Biochemist: Which surface of the target does this binder cover? The target is a bacterial VapC family toxin from a type II toxin-antitoxin system, and the binder is a 63-residue minibinder.

Target sequence: MRLLFDTHLLLWFTAGDARFTAQAREMLGDVRNEPLFSSISIWEIGIKQAAGRPDFRWDAKEVETTLRRAGWGELPFNALHAQHAAALPLYHRDPFDRALIGQAISETVTLLTVDTTLTRYPGPILLVYP

Starting binder: MRSRRRRRRLRRRALKRLYNIFSFLLDKFLKKVKRGEDPEETFEEFISRISSFVRIIIRRLRQ

Predicted complex (target, then binder):
């Protein structure tokens, strides 16, 4: 399967953080799966980096470089993804998460997330809760 | 026959995945030590993480 990891999972993976859940490790360890990151997640990280939060220590360029070196593929965001994202019911208001769901529906890829509220959406969403 | 060819292909994918994860984790370890983190504690963390992925990959290949 092609697996799209949400932004939190990307940050935990690149940091070597134990919060990258056991289920997420199981999915990544199955080589039948292809791990992907979204350009939307890179944008979200860049916005948070530019905001200057003292607890936000990630660099968007470094995260992207790390993911590519680890063998992850990019899922670029396009207009079709945007149309699907815009059509989603308003169960969840975070535009970055809605964009990821729109990509998952559009490309028929599985979105991995720790956020239980996203499972209300139709589409291939897998909860990898610890 | 088909099982043997599929298993051989998946083993090659597993080696590539493991190499990429190992390279990433090794780089992380070296950077942490260079920044002054405790080398023994950081090494144990690195070993634990790579061991976890090796076990998962081997188990999943058997499935």
């Amino acid at each position: 399967m092609r697996l799209l990891f949400d932004t939190h999972l990307l940050l935990w993976f690149t940091a070597g953080d134990a919060r990258f859940t056991a289920q997420a490790r199981e999915m990544l360890g199955d080589v039948r799966n292809e791990p992907l990151f979204s350009s939307i997640s890179i944008w979200e990280i860049g916005i948070k980096q530019a905001a200057g939060r003292p607890d936000f220590r990630w660099d968007a360029k470094e995260v992207e470089t790390t993911l590519r070196r680890a063998g992850w593929g990019e899922l670029p965001f396009n207009a079709l993804h945007a149309q699907h994202a815009a059509a989603l019911p308003l169960y969840h208001r975070d535009p970055f998460d809605r964009a990821l769901i729109g990509q998952a529906i559009s490309e028929t890829v599985t979105l991995l997330t720790v956020d239980t509220t996203l499972t209300r959406y139709p589409g291939p969403i897998l909860l990898v809760y610890p | 026959m088909r099982s043997r060819r599929r298993r051989r292909r998946l083993r090659r994918r597993a080696l590539k995945r493991l190499y990429n994860i190992f390279s990433f984790l090794l780089d992380k370890f070296l950077k942490k030590v260079k920044r002054g983190e405790d080398p023994e504690e950081t090494f144990e963390e690195f070993i634990s993480r790579i061991s976890s992925f090796v076990r998962i990959i081997i188990r999943r290949l058997r499935q």

Structural biologist: A patch made mostly of helices and loops. The binder's first helix runs from target V31 and R32 past A70 to F13, T14 and A15, while its second covers target G16 and much of R25 through R32. The structures are computed, and every binding outcome is inferred from them, not measured.

Biochemist: True or false: the I57->V design and the starting binder bind about equally?

Structural biologist: False; it is predicted to bind better and becomes the current lead. Both side chains rest against target G29 from the second helix. With valine, binder F53 trades target R25 for G29, and binder I21 reaches target F13. The smaller residue may let its neighbours settle closer.

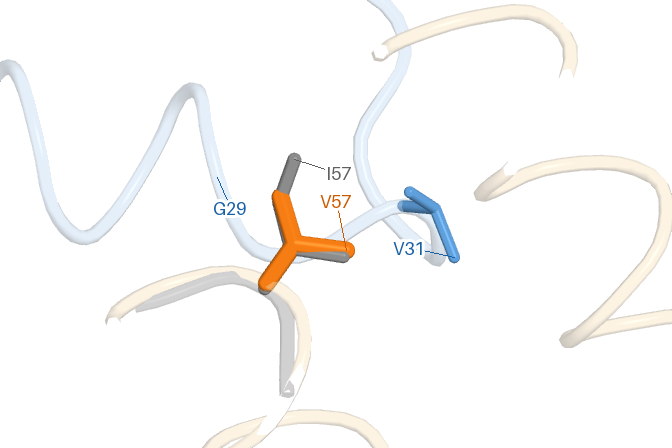
I57->V beside target G29 and V31, with the old side chain gray, the new one orange and target residues blue. In every panel, a dashed line is a polar contact in that particular model; only those that persist from model to model count as bonds in the text.

Biochemist: How is binding affected by F24->L with R60->L?

Structural biologist: Very negatively, in the prediction. In the current lead, binder F24 lies against target F13, T14 and T66, and binder R60 meets target D30 near the like-charged target R32. The new design has no reliable placement, so contacts cannot tell us which substitution matters.

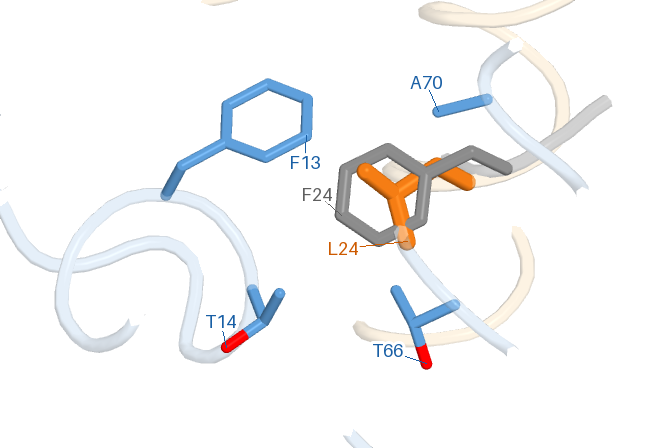
F24->L with target F13, T14, T66 and A70.

Biochemist: Are K28->R and I56->M likely to reinforce the interaction?

Structural biologist: No, they are expected to undermine it severely, and the binder sits differently. Its position 28 leaves a hydrogen bond to the target T14 backbone for contact with target V31. Its position 56 leaves target R25, E26 and G29 and only grazes T66 and R69. Either substitution could drive the move.

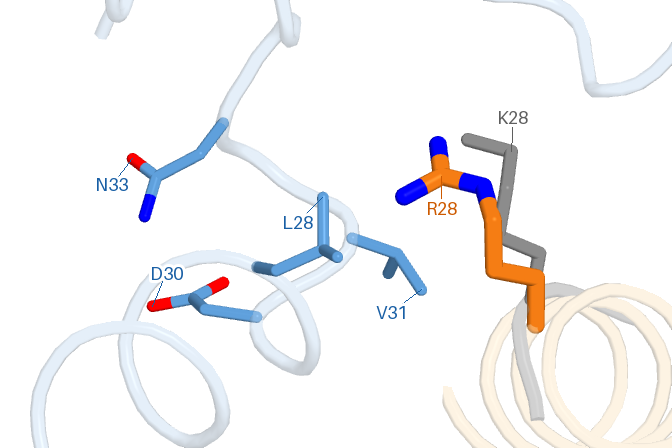
K28->R with target L28, D30, V31 and N33, the old binder laid onto the new pose.

Biochemist: Following R49->S, how does the binder compare with the current lead?

Structural biologist: Its predicted binding is comparable, and the lead stays. Arginine on the second helix hydrogen-bonds to the target G16 backbone, whereas the short serine makes no lasting contact. Binder K28 also loses its bond to target T14, so neither bond seems essential.

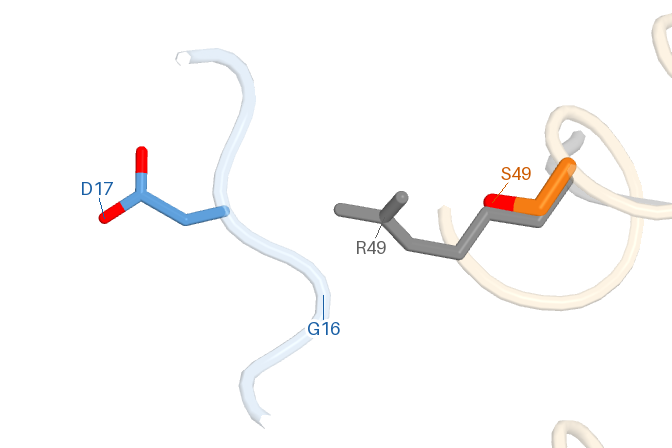
R49->S with target G16 and D17.

Biochemist: Can a design with F24->H, K32->R and R60->K out-bind the current lead?

Structural biologist: Yes, it is predicted to, and all three carry forward. Binder H24 keeps a ring against target F13 and T14 and adds a hydrogen bond to the F13 backbone, which phenylalanine's side chain cannot make. Binder K60 stays on target D30, forms a salt bridge with E26 and avoids arginine's close approach to target R32. Binder position 32 has no stable contact before or after. The new polar pairings plausibly help, but neither is tested alone.

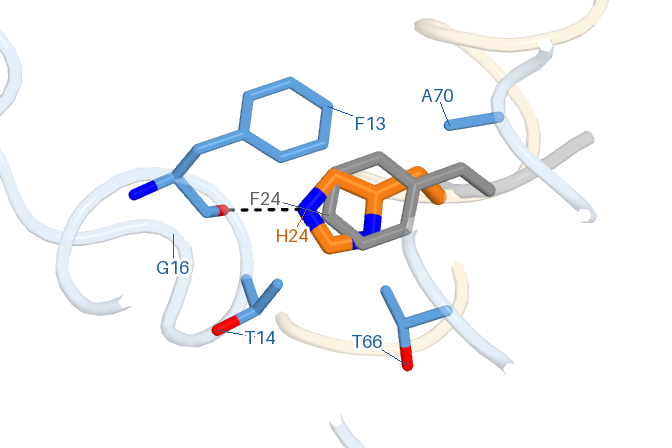
F24->H with target F13, T14, G16, T66 and A70.

Biochemist: Suppose I claim that N20->R with I56->V leaves binding about equal. True or false?

Structural biologist: False; modelled binding is worse. On the first helix, R20 adds target G71 to asparagine's contact with A70. On the second, the shorter V56 keeps target E26 and G29 but loses R25. Binder I21 shifts from target F13 to L28, and binder F53 leaves target G29. These changes may outweigh new contacts from binder H24 to target T14 and T66.

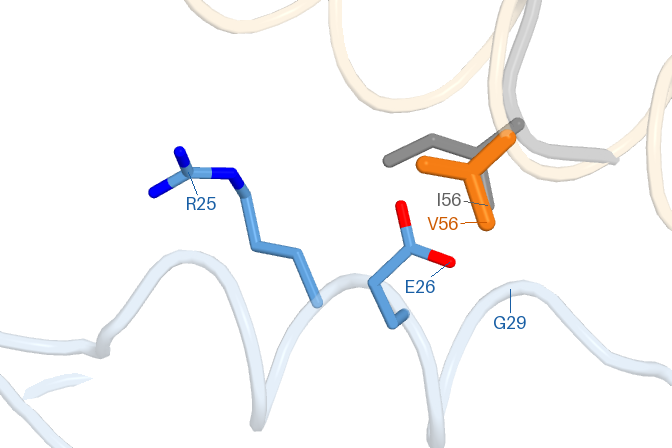
I56->V with target R25, E26 and G29.

Biochemist: What does L25->I do to binding?

Structural biologist: It sharply weakens predicted binding. Binder L25 merely brushes target G16, and losing that hardly explains so large a drop. Elsewhere on the first helix, L10, R17 and K28 lose contacts with target R32, L28 and T14, respectively. Perhaps isoleucine, which branches close to the backbone, changes how that helix sits.

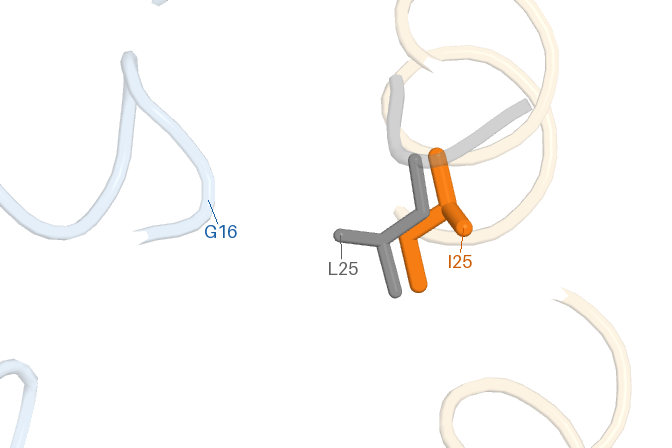
L25->I with target G16.

Biochemist: Would A14->R, N20->D and K28->P together strengthen the interaction?

Structural biologist: No, the prediction is far worse, with no dependable arrangement of the complex. In the current lead, these first-helix residues meet target V31, A70 and the T14–A15 pair, respectively. Proline can break a helix and arginine may crowd alanine's place, but their effects are not separated.

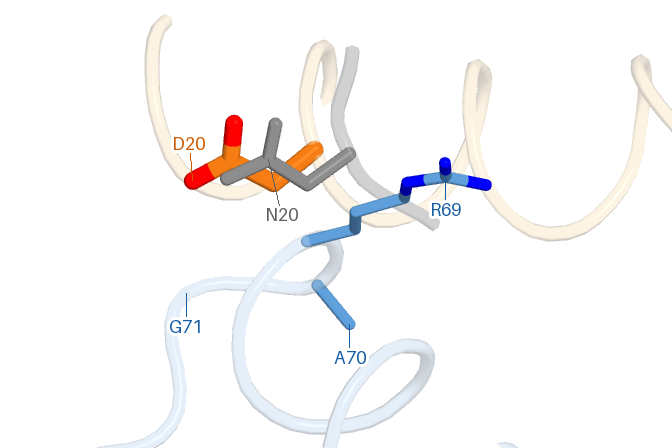
N20->D with target R69, A70 and G71.

Biochemist: After L25->W, R49->E and I56->W, how does the design compare?

Structural biologist: It is expected to bind far worse than the current lead, and its placement is uncertain. Binder L25 and R49 originally lie by target G16, and binder I56 against target R25, E26 and G29. The tryptophans may be too bulky, and glutamate cannot donate arginine's hydrogen bond to the backbone.

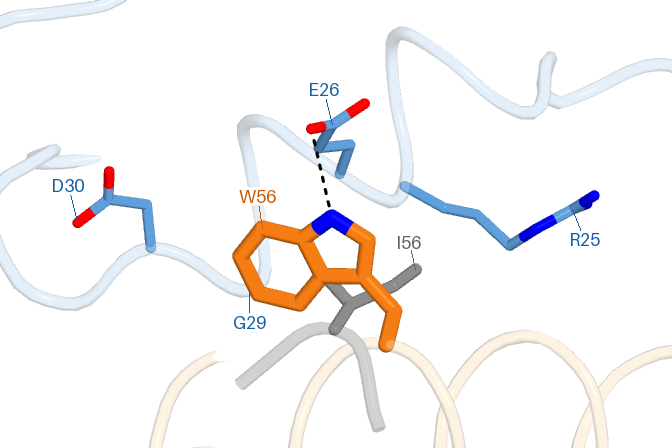
I56->W with target R25, E26, G29 and D30.

Biochemist: Can A14->K with N20->D beat the current lead?

Structural biologist: No, it falls far short in the prediction and finds no convincing position. As in the earlier design changing both sites, a long charged residue replaces the alanine against target V31, and aspartate replaces the neutral asparagine against target A70. Either may be a poor fit, even without a proline.

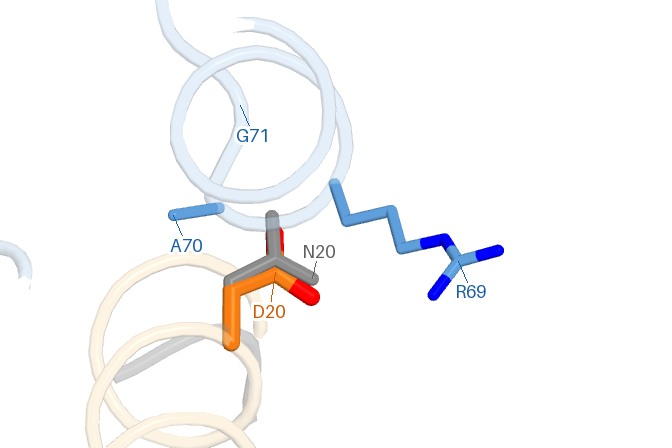
N20->D beside target R69, A70 and G71.

Biochemist: True or false: R49->K with K60->S binds about as well as the current lead?

Structural biologist: False; computed binding is much worse. Binder K49 preserves the bond to target G16. Binder S60 gains a hydrogen bond to the target V31 backbone but gives up the E26 salt bridge. Binder L10 and R17 also lose packing. Since position 49 tolerates serine, I suspect the lost charge at 60, though that is an inference.

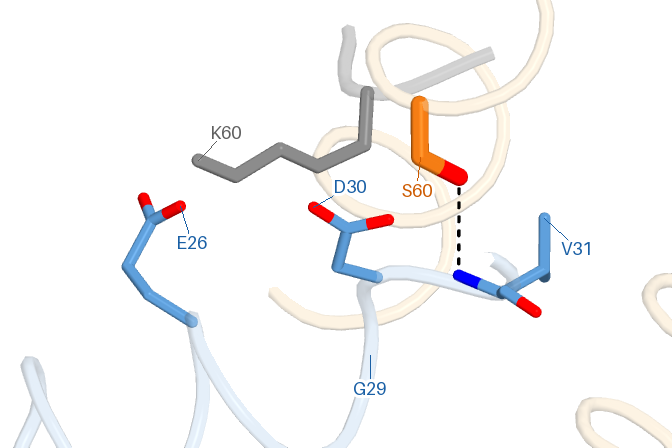
K60->S with target E26, G29, D30 and V31.

Biochemist: How does binding respond to K28->L and P39->E?

Structural biologist: Positively, by prediction, and this becomes the current lead. Binder L28 keeps the contact with target A15, a good nonpolar partner, while dropping lysine's bond to target T14. Binder K31 gains a salt bridge with target E62. Binder position 39 has no steady contact either way, though removing proline might alter the second helix. The credit cannot be divided.

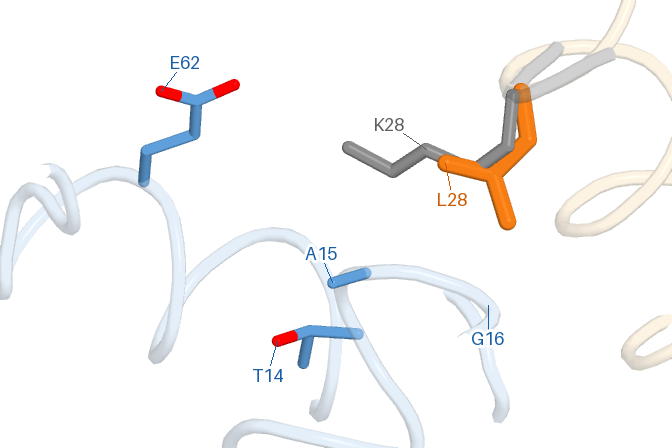
K28->L with target T14, A15, G16 and E62.

Biochemist: Is the interaction likely to gain from N20->H and S52->E?

Structural biologist: No, it is expected to stay much the same, so neither is kept. Binder H20 reaches target G71 as well as A70, and binder E52 forms a salt bridge with target R25 where serine has no lasting partner. An exposed salt bridge may barely repay the cost of displacing water.

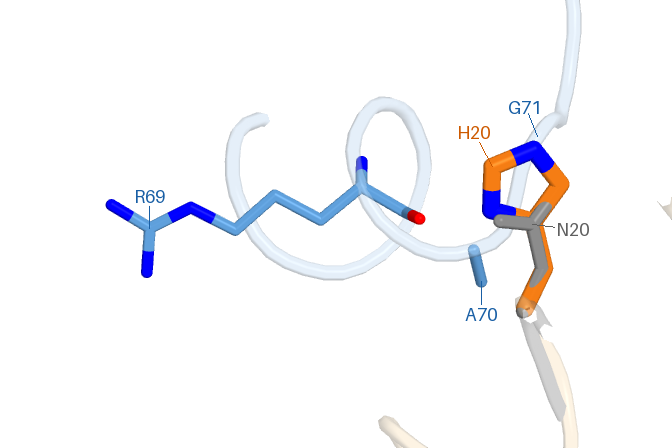
N20->H with target R69, A70 and G71.

Biochemist: With N20->H alone, how does the binder compare with the current lead?

Structural biologist: Predicted binding is comparable, and the lead keeps asparagine. Histidine retains target A70, adds G71 and hydrogen-bonds to the R69 backbone. The site apparently has room for a ring, but the extra contacts bring no clear benefit.

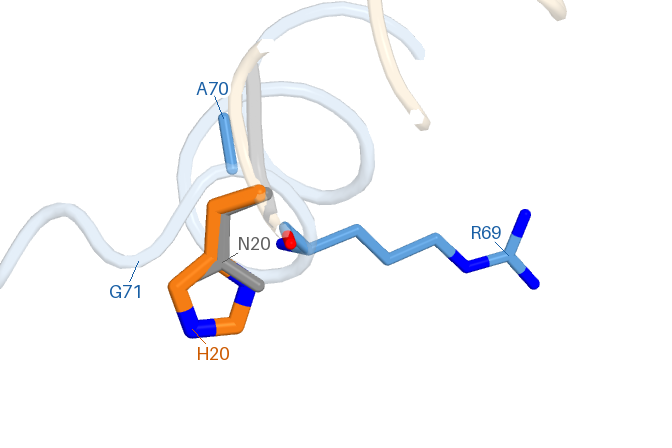
N20->H beside target R69, A70 and G71.

Biochemist: Can the F53->A design out-bind the current lead?

Structural biologist: No, it is predicted to fall short. The ring on the second helix covers target L28 and G29, which alanine cannot reach, and binder I21 also loses target F13. This single substitution suggests that the ring supports hydrophobic packing by both helices.

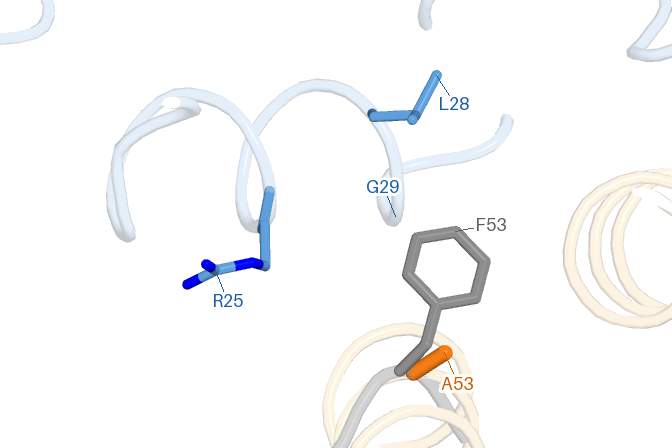
F53->A with target R25, L28 and G29.

Biochemist: A design with R32->S, V57->L and L61->A ties the current lead. True or false?

Structural biologist: False; its modelled binding is worse. Binder R32 hydrogen-bonds to the target A15 backbone in the current lead, and serine loses that bond. Binder L57 meets target G29 as valine does, while binder A61 gives up leucine's light touch on target V31. Any of the three could contribute.

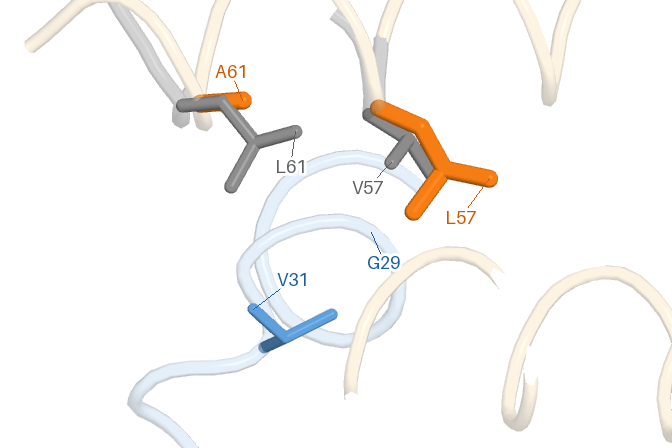
V57->L and L61->A with target G29 and V31.

Biochemist: Which design comes out best overall?

Structural biologist: The one carrying F24->H, K28->L, K32->R, P39->E, I57->V and R60->K. It is predicted to bind far better than the start, with a confidently modelled interface.

Its sequence: MRSRRRRRRLRRRALKRLYNIFSHLLDLFLKRVKRGEDEEETFEEFISRISSFVRIVIRKLRQ

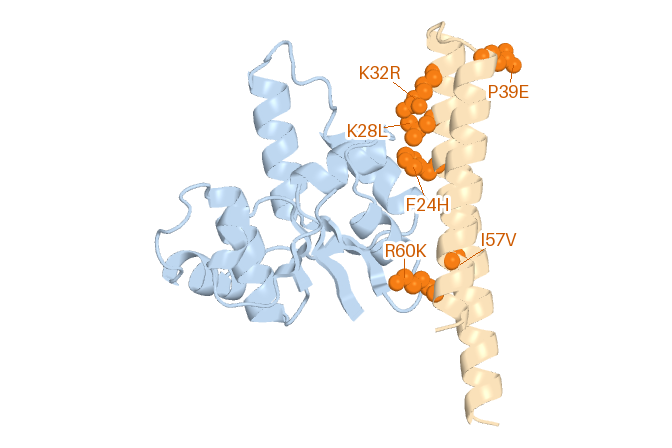
The whole final complex, with the target pale blue, the binder pale orange and side chains that differ from the start as orange spheres.

Biochemist: So what does this target want from a binder?

Structural biologist: The predictions favor close packing combined with hydrogen bonds to the target's backbone. On the binder's first helix, that means small A14 against target V31, R17 bonding to target L28 and N33, and neutral asparagine or histidine at 20 by target A70. Binder I21, H24, L28 and R32 cover target F13 through A15, and binder K31 pairs with target E62.

On the second helix, they favor aromatic F53 over target L28, with isoleucine at 56 and compact valine at 57 around target G29. Positive side chains at binder 59 and 60 face target E26.

They disfavor isoleucine at binder 25 and alanine at 53, each tested alone. Long charged residues at 14, aspartate at 20, proline at 28, replacements for I56 and uncharged residues at 60 also look best avoided, though that evidence comes only from combined substitutions.